A tryptophan on one of the target's helices was the most distinctive residue of the site, offering a broad aromatic face and a ring NH able to donate a hydrogen bond. Near it lay a serine and a lysine, and the site continued across a patch of phenylalanine, leucine and methionine bordered by glutamines. The target was a LuxR family transcriptional regulator from Alcaligenaceae, possibly a single domain of it, and the binder was a helical miniprotein of 84 residues. All structures and effects on binding described here came from prediction, not from laboratory tests.

The target sequence was: MLEPSVNLSTNPFQQLTPRETQVMWLVSKGMPNKLCATKLGCSTRTIEVHRSRIFRKLKVRNAIELVSLLQQTLMQQASTTH

The starting binder was: QSLLEEAKEIFKELIEELKEAKEAGSDQNEIWNLMIFIIIADNNIYKMERNGGGAGLSKKEIKQIKKKLKAMKKYLRKIRKKRQ

This is the structural model for those sequences.
């Protein structure tokens, strides 16, 4: 029996479900929960649940820290050794 | 060329690179990095479009956007070089 393919996360964003990734995208723009809910066709409470899960998975406390993590990742991955 | 136009060009390049990376079966780290960079580029475009194409942004905000775009261009060169 073949073992399921298991990837240890080397990128913390891989922990996010597709729906959480969509919410993360909108939250990172600073979009209010009501607009996020409208764009994704769900309730604002559903957005709040997703935000909480994203923040827990990425070990950030709020949207400001989420944006900082995204930017930190950009700067780290853009680095080259010459 | 304006900062907004430059950001849109880089956004397009990142989208194209993500598509190629998925088709080529690139490693998951590269795919996620491209997705992260796309999100950041989209944020920059969204912010500039809400602020007169960038004219309404402070000097500090403009400097930060330029820094991020430069980092994205550097990353694009890096992954394209690896593909050669």
């Amino acid at each position: 029996m073949l073992e399921p393919s298991v990837n240890l996360s080397t990128n913390p964003f891989q922990q996010l479900t597709p729906r959480e990734t969509q919410v993360m995208w909108l939250v990172s723009k600073g979009m209010p929960n009501k607009l996020c809910a409208t764009k994704l066709g769900c309730s604002t409470r559903t957005i709040e649940v997703h935000r909480s899960r994203i923040f827990r998975k990425l070990k950030v406390r709020n949207a400001i820290e989420l944006v900082s993590l995204l930017q930190q990742t950009l700067m780290q991955q853009a680095s080259t050794t010459h | 060329q304006s900062l907004l136009e430059e950001a849109k060009e880089i956004f397009k390049e990142l989208i194209e690179e993500l598509k190629e990376a998925k088709e080529a079966g690139s490693d998951q780290n590269e795919i996620w990095n491209l997705m992260i960079f796309i999100i950041i580029a989209d944020n920059n475009i969204y912010k500039m479009e809400r602020n007169g194409g960038g004219a309404g942004l402070s000097k500090k905000e403009i400097k930060q956007i330029k820094k991020k775009l430069k980092a994205m261009k550097k990353y694009l060169r890096k992954i394209r070089k690896k593909r050669q």

Target residues are marked as such below, and all others belong to the binder. At the outset, helix 2 made most of the contacts: I38, I39 and D42 met target W25, while I36, F37 and I40 covered target L70 and L74. Helix 3 lay along the target from Q71 to T80. In each round, a script edited the best design so far, called the parent, and the variant was compared with it.

The N33→T/I38→L variant seemingly had a lower predicted affinity than the parent. T33 preserved the asparagine's hydrogen bond and packing with target Q77, and L38 rested on target W25 as the isoleucine had. The contacts therefore did not explain the loss, and the starting design remained the parent.

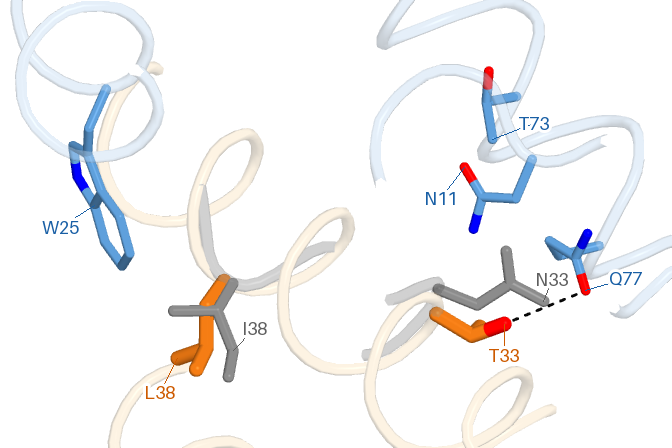
N33→T/I38→L near target N11, W25, T73 and Q77, with old side chains in gray, new ones in orange and target residues in blue. Only one of the repeated predictions is pictured each time, with dashes for its possible hydrogen bonds; the discussion ignores those that don't recur across predictions.

With N29→D/N33→T, the binder likely ranked far below the parent in predicted binding. N29, on helix 2, had only grazed target T10, N11 and Q14, and N33 had bonded to target Q77. The variant could not be placed reliably on the target. Since T33 had allowed a defined complex in the previous round, the new charge at position 29 may have added to the damage.

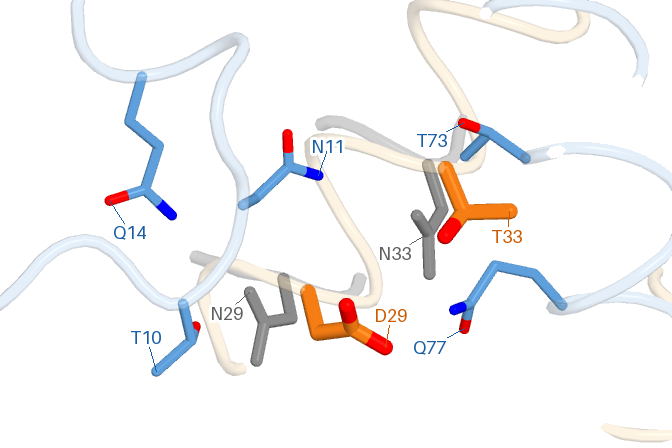
N29→D/N33→T laid onto the parent's pose, near target T10, N11, Q14 and Q77.

Our calculations indicated that W32→M/I40→V strongly favored complex formation. M32 retained the tryptophan's packing against target F13 and Q14 but left target N11. V40 kept target L70 and L74 and also reached target Q71. Elsewhere, the Q28 backbone bonded to target Q14, M35 met target W25, I36 exchanged target T73 for L74, and N43 lost its bond to the backbone of target S28. Smaller hydrophobic side chains perhaps let helix 2 settle more snugly, although neither edit was tested alone. Both were carried forward in the new parent.

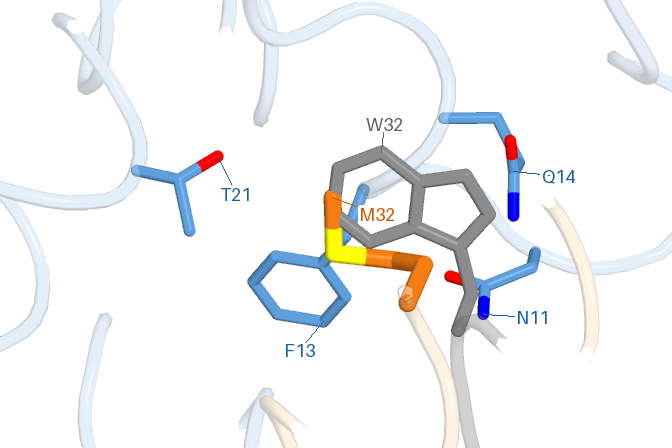
W32→M near target N11, F13, Q14 and T21.

In the F37→D/K68→Y variant, the modelled hold on the target was far weaker. F37 had covered target L74, Q77 and A78, and K68, on helix 3, had lain against target Q71. No dependable complex emerged. Burying a carboxylate against leucine and alanine is costly, which made D37 a plausible cause, though the bulky tyrosine could also have interfered.

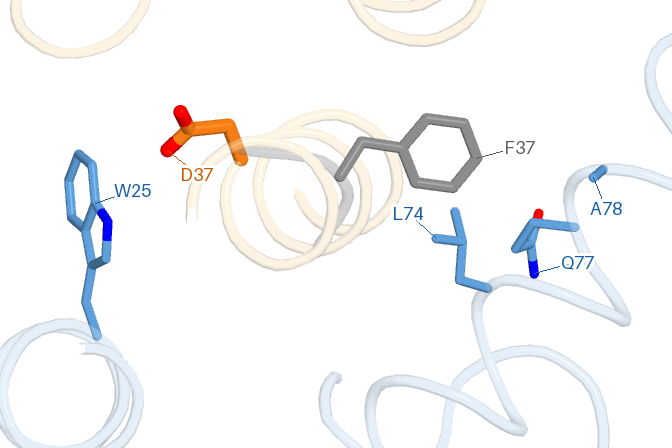
F37→D with target W25, L74, Q77 and A78.

In this binder, I38→Q/K78→E sharply reduced predicted binding. Q38 still lay on target W25, but now presented a polar amide to the ring. K78 had only brushed target A78 and T81, and E78 merely brushed the latter. K68 gained contact with target M75, while D42 lost its hydrogen bond to target W25 and the Q28 backbone its bond to target Q14. A poorer fit around the tryptophan was one possible reading.

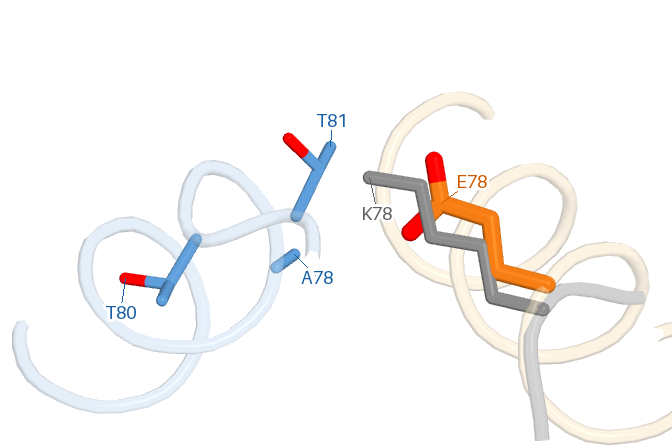
K78→E near target A78, T80 and T81.

For N33→R/D42→E, the computed affinity appeared far below the parent's. N33 had bonded to target N11 and Q77, while D42 had joined a hydrogen bond to target W25 with a salt bridge to target K29. The variant had no well-defined position on the target. Glutamate preserved the charge, but both replacements were longer and may have overshot partners that short side chains reached comfortably.

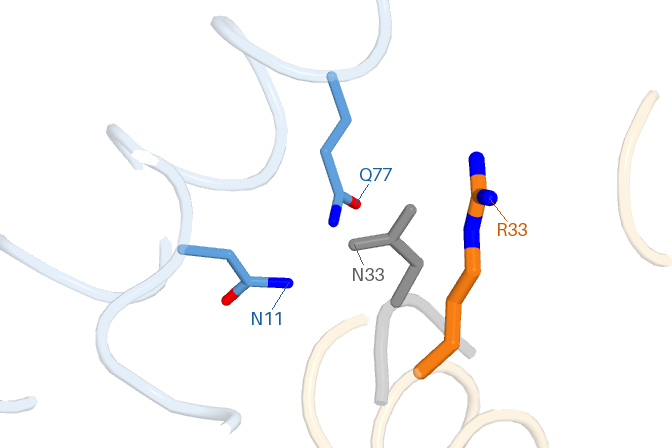
N33→R with target N11 and Q77.

With I15→T/F37→M, the binder was expected to rank well beneath the parent. Position 15, on helix 1, made no lasting target contact with either side chain. M37 kept target L74 but gave up target Q77 and A78. K68 gained a hydrogen bond to target Q71, whereas A71 left target M75 and the Q28 backbone bond disappeared. A flexible chain seemed a poor substitute for the broad ring, although T15 might also have disturbed the binder's fold.

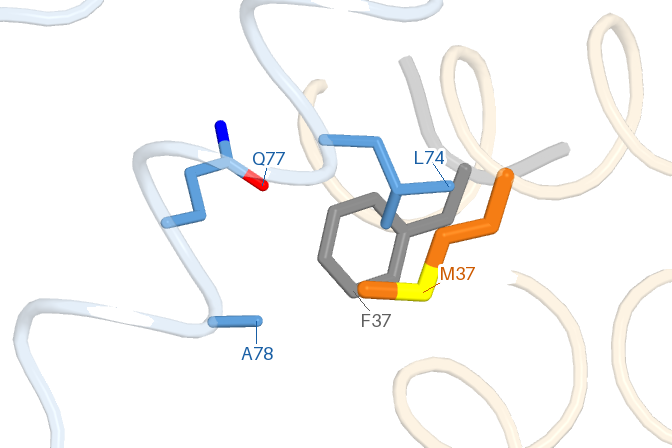
F37→M against target L74, Q77 and A78.

The calculations suggested that I15→G/I39→V heavily disfavored the complex. I39 had rested on target W25, I15 had been away from the interface, and no trustworthy arrangement was found for the variant. Valine offers the ring less surface, and glycine tends to destabilize helices, so either the interface or the fold could have suffered.

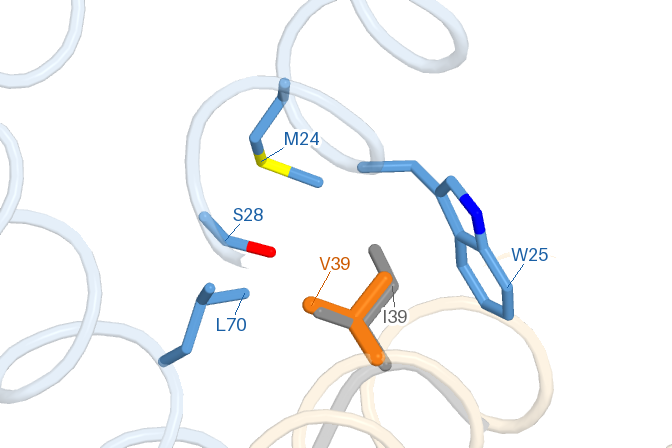
I39→V near target M24, W25, S28 and L70.

In the M35→H/Y75→H variant, the predicted grip on the target was essentially unchanged. H35 lay against target T21 where the methionine had met target W25, and H75 lost the tyrosine's contact with target T81. N43 recovered its bond to the backbone of target S28, while the Q28 backbone released target Q14. These contacts appeared either dispensable or mutually compensating, and the parent was retained.

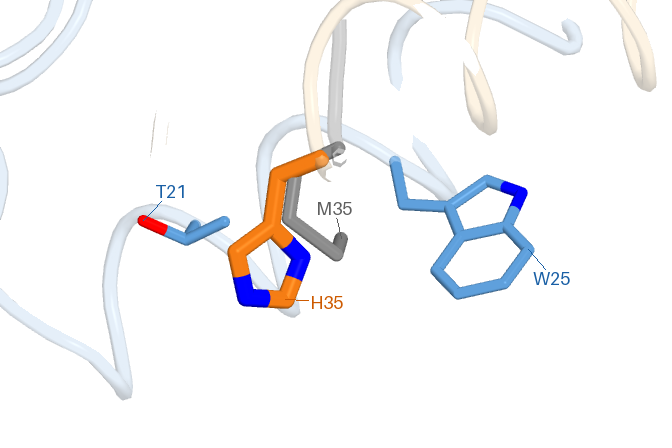
M35→H beside target T21 and W25.

Introducing N33→R/D42→S greatly reduced modelled binding. The variant could not be located with any certainty, leaving no evidence of what might replace the bonds from N33 to target N11 and Q77, or from D42 to target W25 and K29. Serine cannot form a salt bridge, but because R33 had accompanied both replacements of D42, the arginine alone might have accounted for both results.

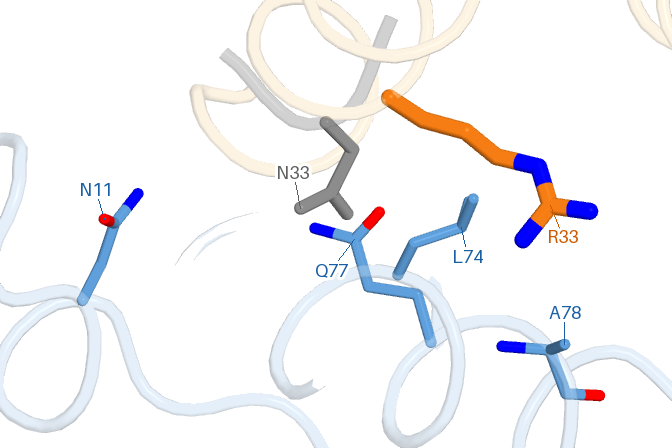
N33→R near target N11, L74, Q77 and A78.

The I39→L/V40→G variant seemed to have a much lower computed affinity than the parent. I39 had touched target W25 and V40 had fitted against target L70, Q71 and L74, but the edited binder adopted no convincing pose. Glycine removed a side chain from the middle of the hydrophobic face and probably loosened helix 2, while leucine altered the shape presented to the tryptophan.

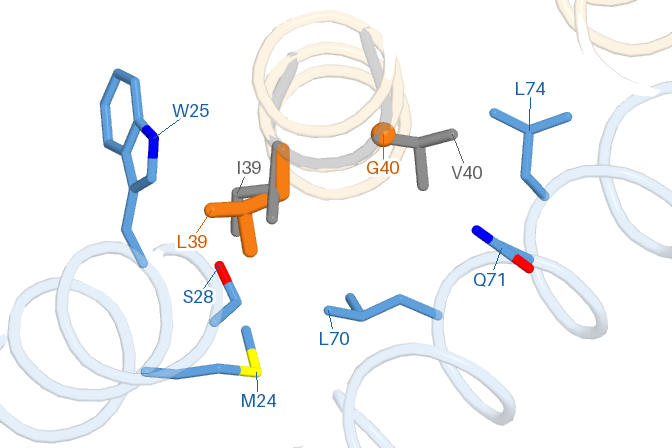
I39→L/V40→G laid onto the parent's pose, near target W25, L70, Q71 and L74.

With Q28→E/K78→M, the binder likely ranked alongside the parent in predicted binding. E28 only skimmed target Q14, where the Q28 backbone had formed a hydrogen bond, and M78 lost the lysine's faint contact with target A78 and T81. Neither interaction seemed essential, so the loss of that backbone bond was an unlikely explanation for earlier declines. The parent was kept.

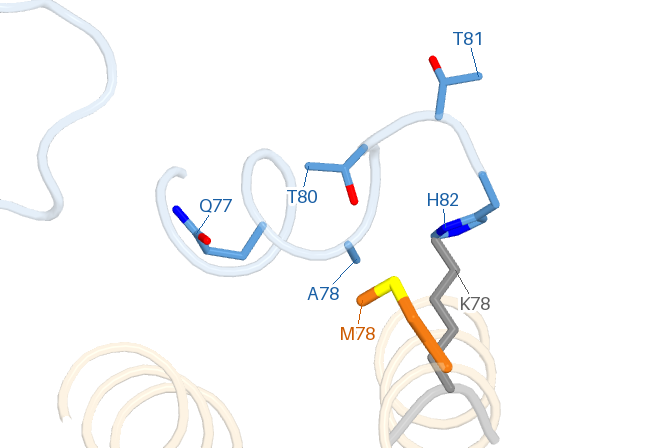
K78→M near target Q77, A78, T81 and H82.

According to our calculations, F11→Y/A71→E strongly disfavored association. F11 had reached from helix 1 to target W25, and A71 had sat against target M75. No reliable complex was obtained. Each edit put a polar group at a hydrophobic contact, and the glutamate also demanded much more room than alanine.

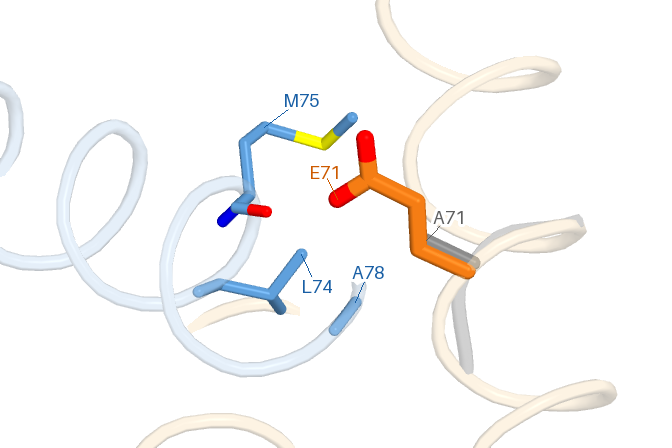
A71→E laid onto the parent's pose, near target L74, M75 and A78.

In the N33→G/V40→A variant, the expected hold on the target was much weaker. Glycine removed the amide that had bonded to target N11 and Q77, and alanine cut back the side chain lying on target L70, Q71 and L74. The binder's position was left undetermined. Together with the earlier glycine at position 40, this suggested that valine might be near the smallest useful size there, though accompanying edits clouded both cases.

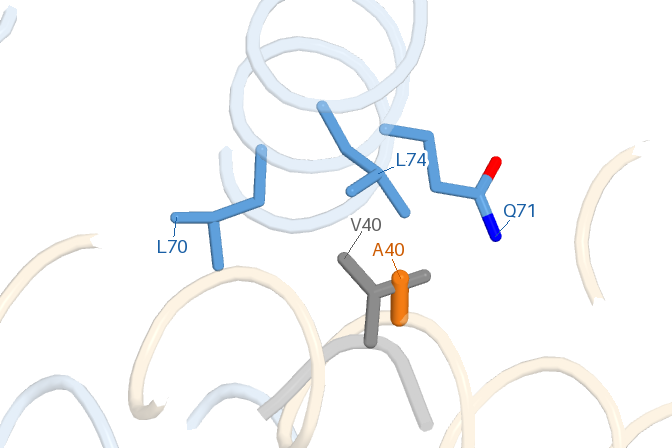
V40→A facing target L70, Q71 and L74.

In this binder, A71→K/K78→E lowered predicted binding. K71 kept the packing against target M75, bonded to its backbone and reached target A78, whereas E78 had no persistent contact. On helix 2, however, N33 no longer packed against target Q77 and F37 left target A78. The long lysine may have gained its contacts at the expense of its neighbors, although E78 could have shared responsibility.

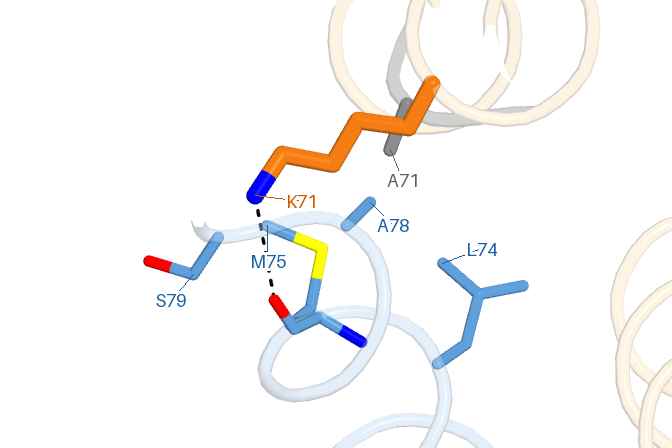
A71→K with target L74, M75, A78 and S79.

The computed affinity of the F11→Y/K82→E variant was seemingly below the parent's. Y11 scarcely met target W25, on which the phenylalanine had rested. E82 lost the lysine's hydrogen bond to the backbone of target H82, and the Q28 backbone bond also vanished. Because Y11 permitted a defined complex here, the glutamate at position 71 probably contributed to the more severe result seen earlier.

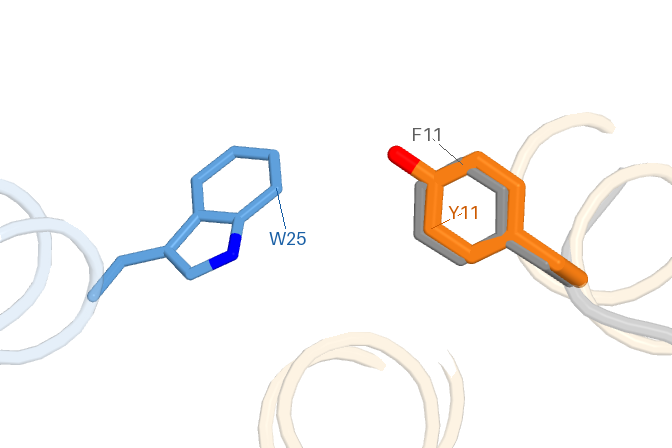
F11→Y beside target W25.

With D42→Q/K78→R, the binder was predicted to rank far below the parent. Q42 lost the hydrogen bond to target W25 and, lacking a charge, traded the salt bridge with target K29 for a glancing contact. R78 remained marginal, just reaching target A78. M32 gained target T21 and I39 gained target S28, while the Q28 backbone bond was lost. Since position 78 had tolerated methionine, removal of the aspartate was the likelier cause.

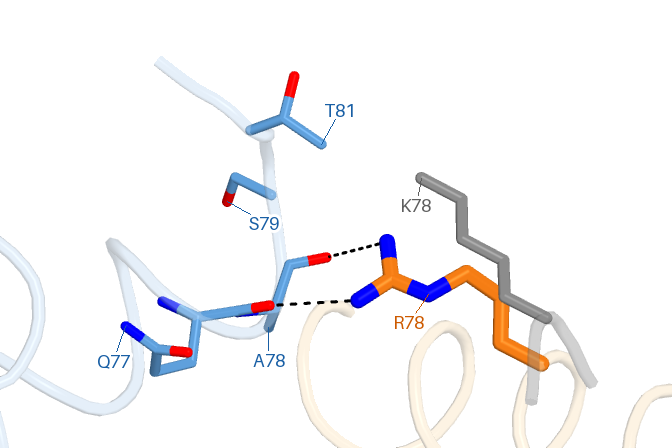
K78→R near target Q77, A78, S79 and T81.

Our calculations showed that Y46→D/K68→H favored complex formation. Y46, on helix 2, had hardly reached target K29, whereas D46 formed a salt bridge with it, joining D42. H68 lay against target Q71 as the lysine had. Added charge complementarity was the most evident explanation, though the histidine's share could not be separated. Both edits were carried forward in the new parent.

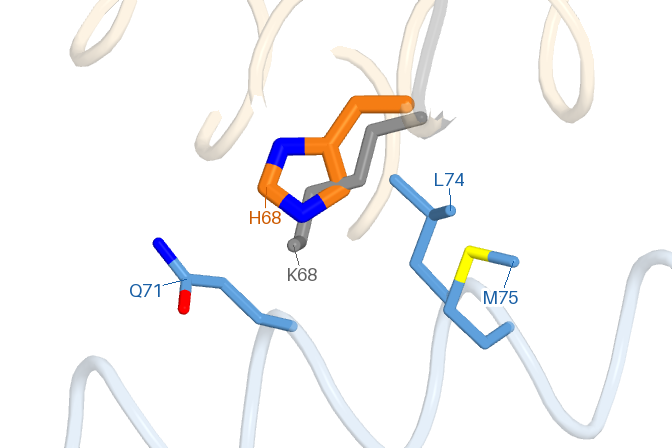
K68→H near target Q71, L74 and M75.

In the I39→L/Q64→R variant, the modelled hold on the target was far weaker. L39 kept target W25 and spread onto target M24 and L70, but F11 left the tryptophan and D42 lost both its hydrogen bond and its packing there. On helix 3, R64 only grazed target Q71, to which the glutamine had bonded. The differently branched leucine may have upset the arrangement around the ring, with the lost glutamine bond perhaps adding to the cost. The parent was retained.

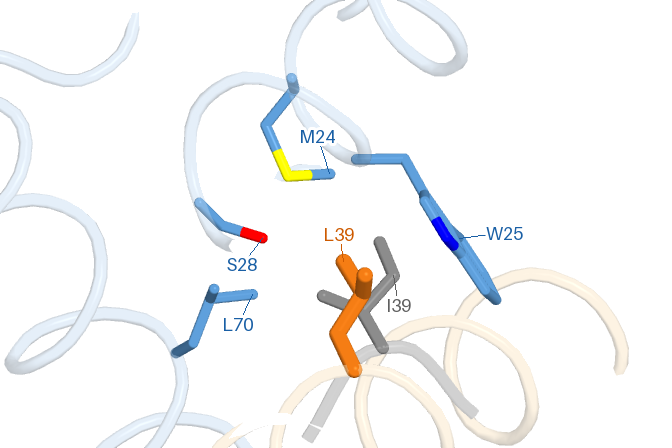
I39→L among target M24, W25, S28 and L70.

The best design overall carried W32→M/I40→V/Y46→D/K68→H. It was predicted to bind far better than the starting design, and its interface was modelled with confidence.

Its sequence was: QSLLEEAKEIFKELIEELKEAKEAGSDQNEIMNLMIFIIVADNNIDKMERNGGGAGLSKKEIKQIKKHLKAMKKYLRKIRKKRQ

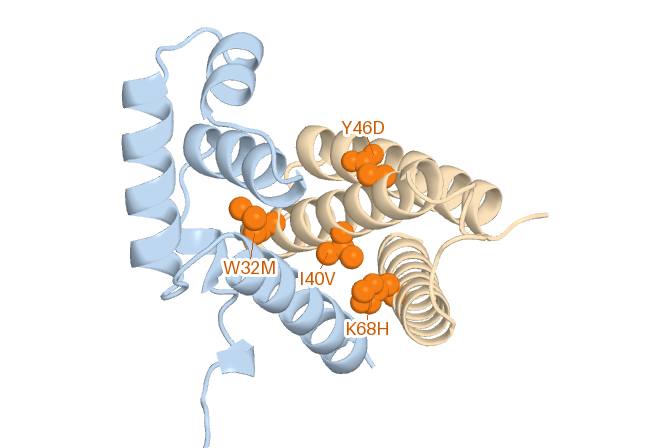
The whole final complex, with the target in pale blue, the binder in pale orange and the side chains that differ from the start as orange spheres.

Because edits always came in pairs, the preferences at individual positions remained inferences. The predictions favored a binder that surrounded target W25 with hydrophobic side chains, namely F11, I38 and I39, and held D42 where it could both bond to the ring and pair with target K29. A further carboxylate at position 46 suited that lysine. Across target F13, L70 and L74, they favored nonpolar residues of moderate size in M32, I36 and V40, together with the aromatic ring of F37. Amides fitted the polar border, with N33 at target N11 and Q77 and Q64 at target Q71. Histidine was accommodated at position 68, and a small alanine at position 71 suited target M75.

The predictions argued against charged or polar groups at positions 11, 37, 38 and 71, against replacing N33 or D42, against shrinking position 40 below valine, and against glycine in the helices. Even conservative changes at positions 37 to 39 appeared only in variants with weaker predicted binding. Positions 28, 35, 75 and 78 allowed some latitude, but additional contacts were not favored when they came at the expense of those around target W25 or along helix 2.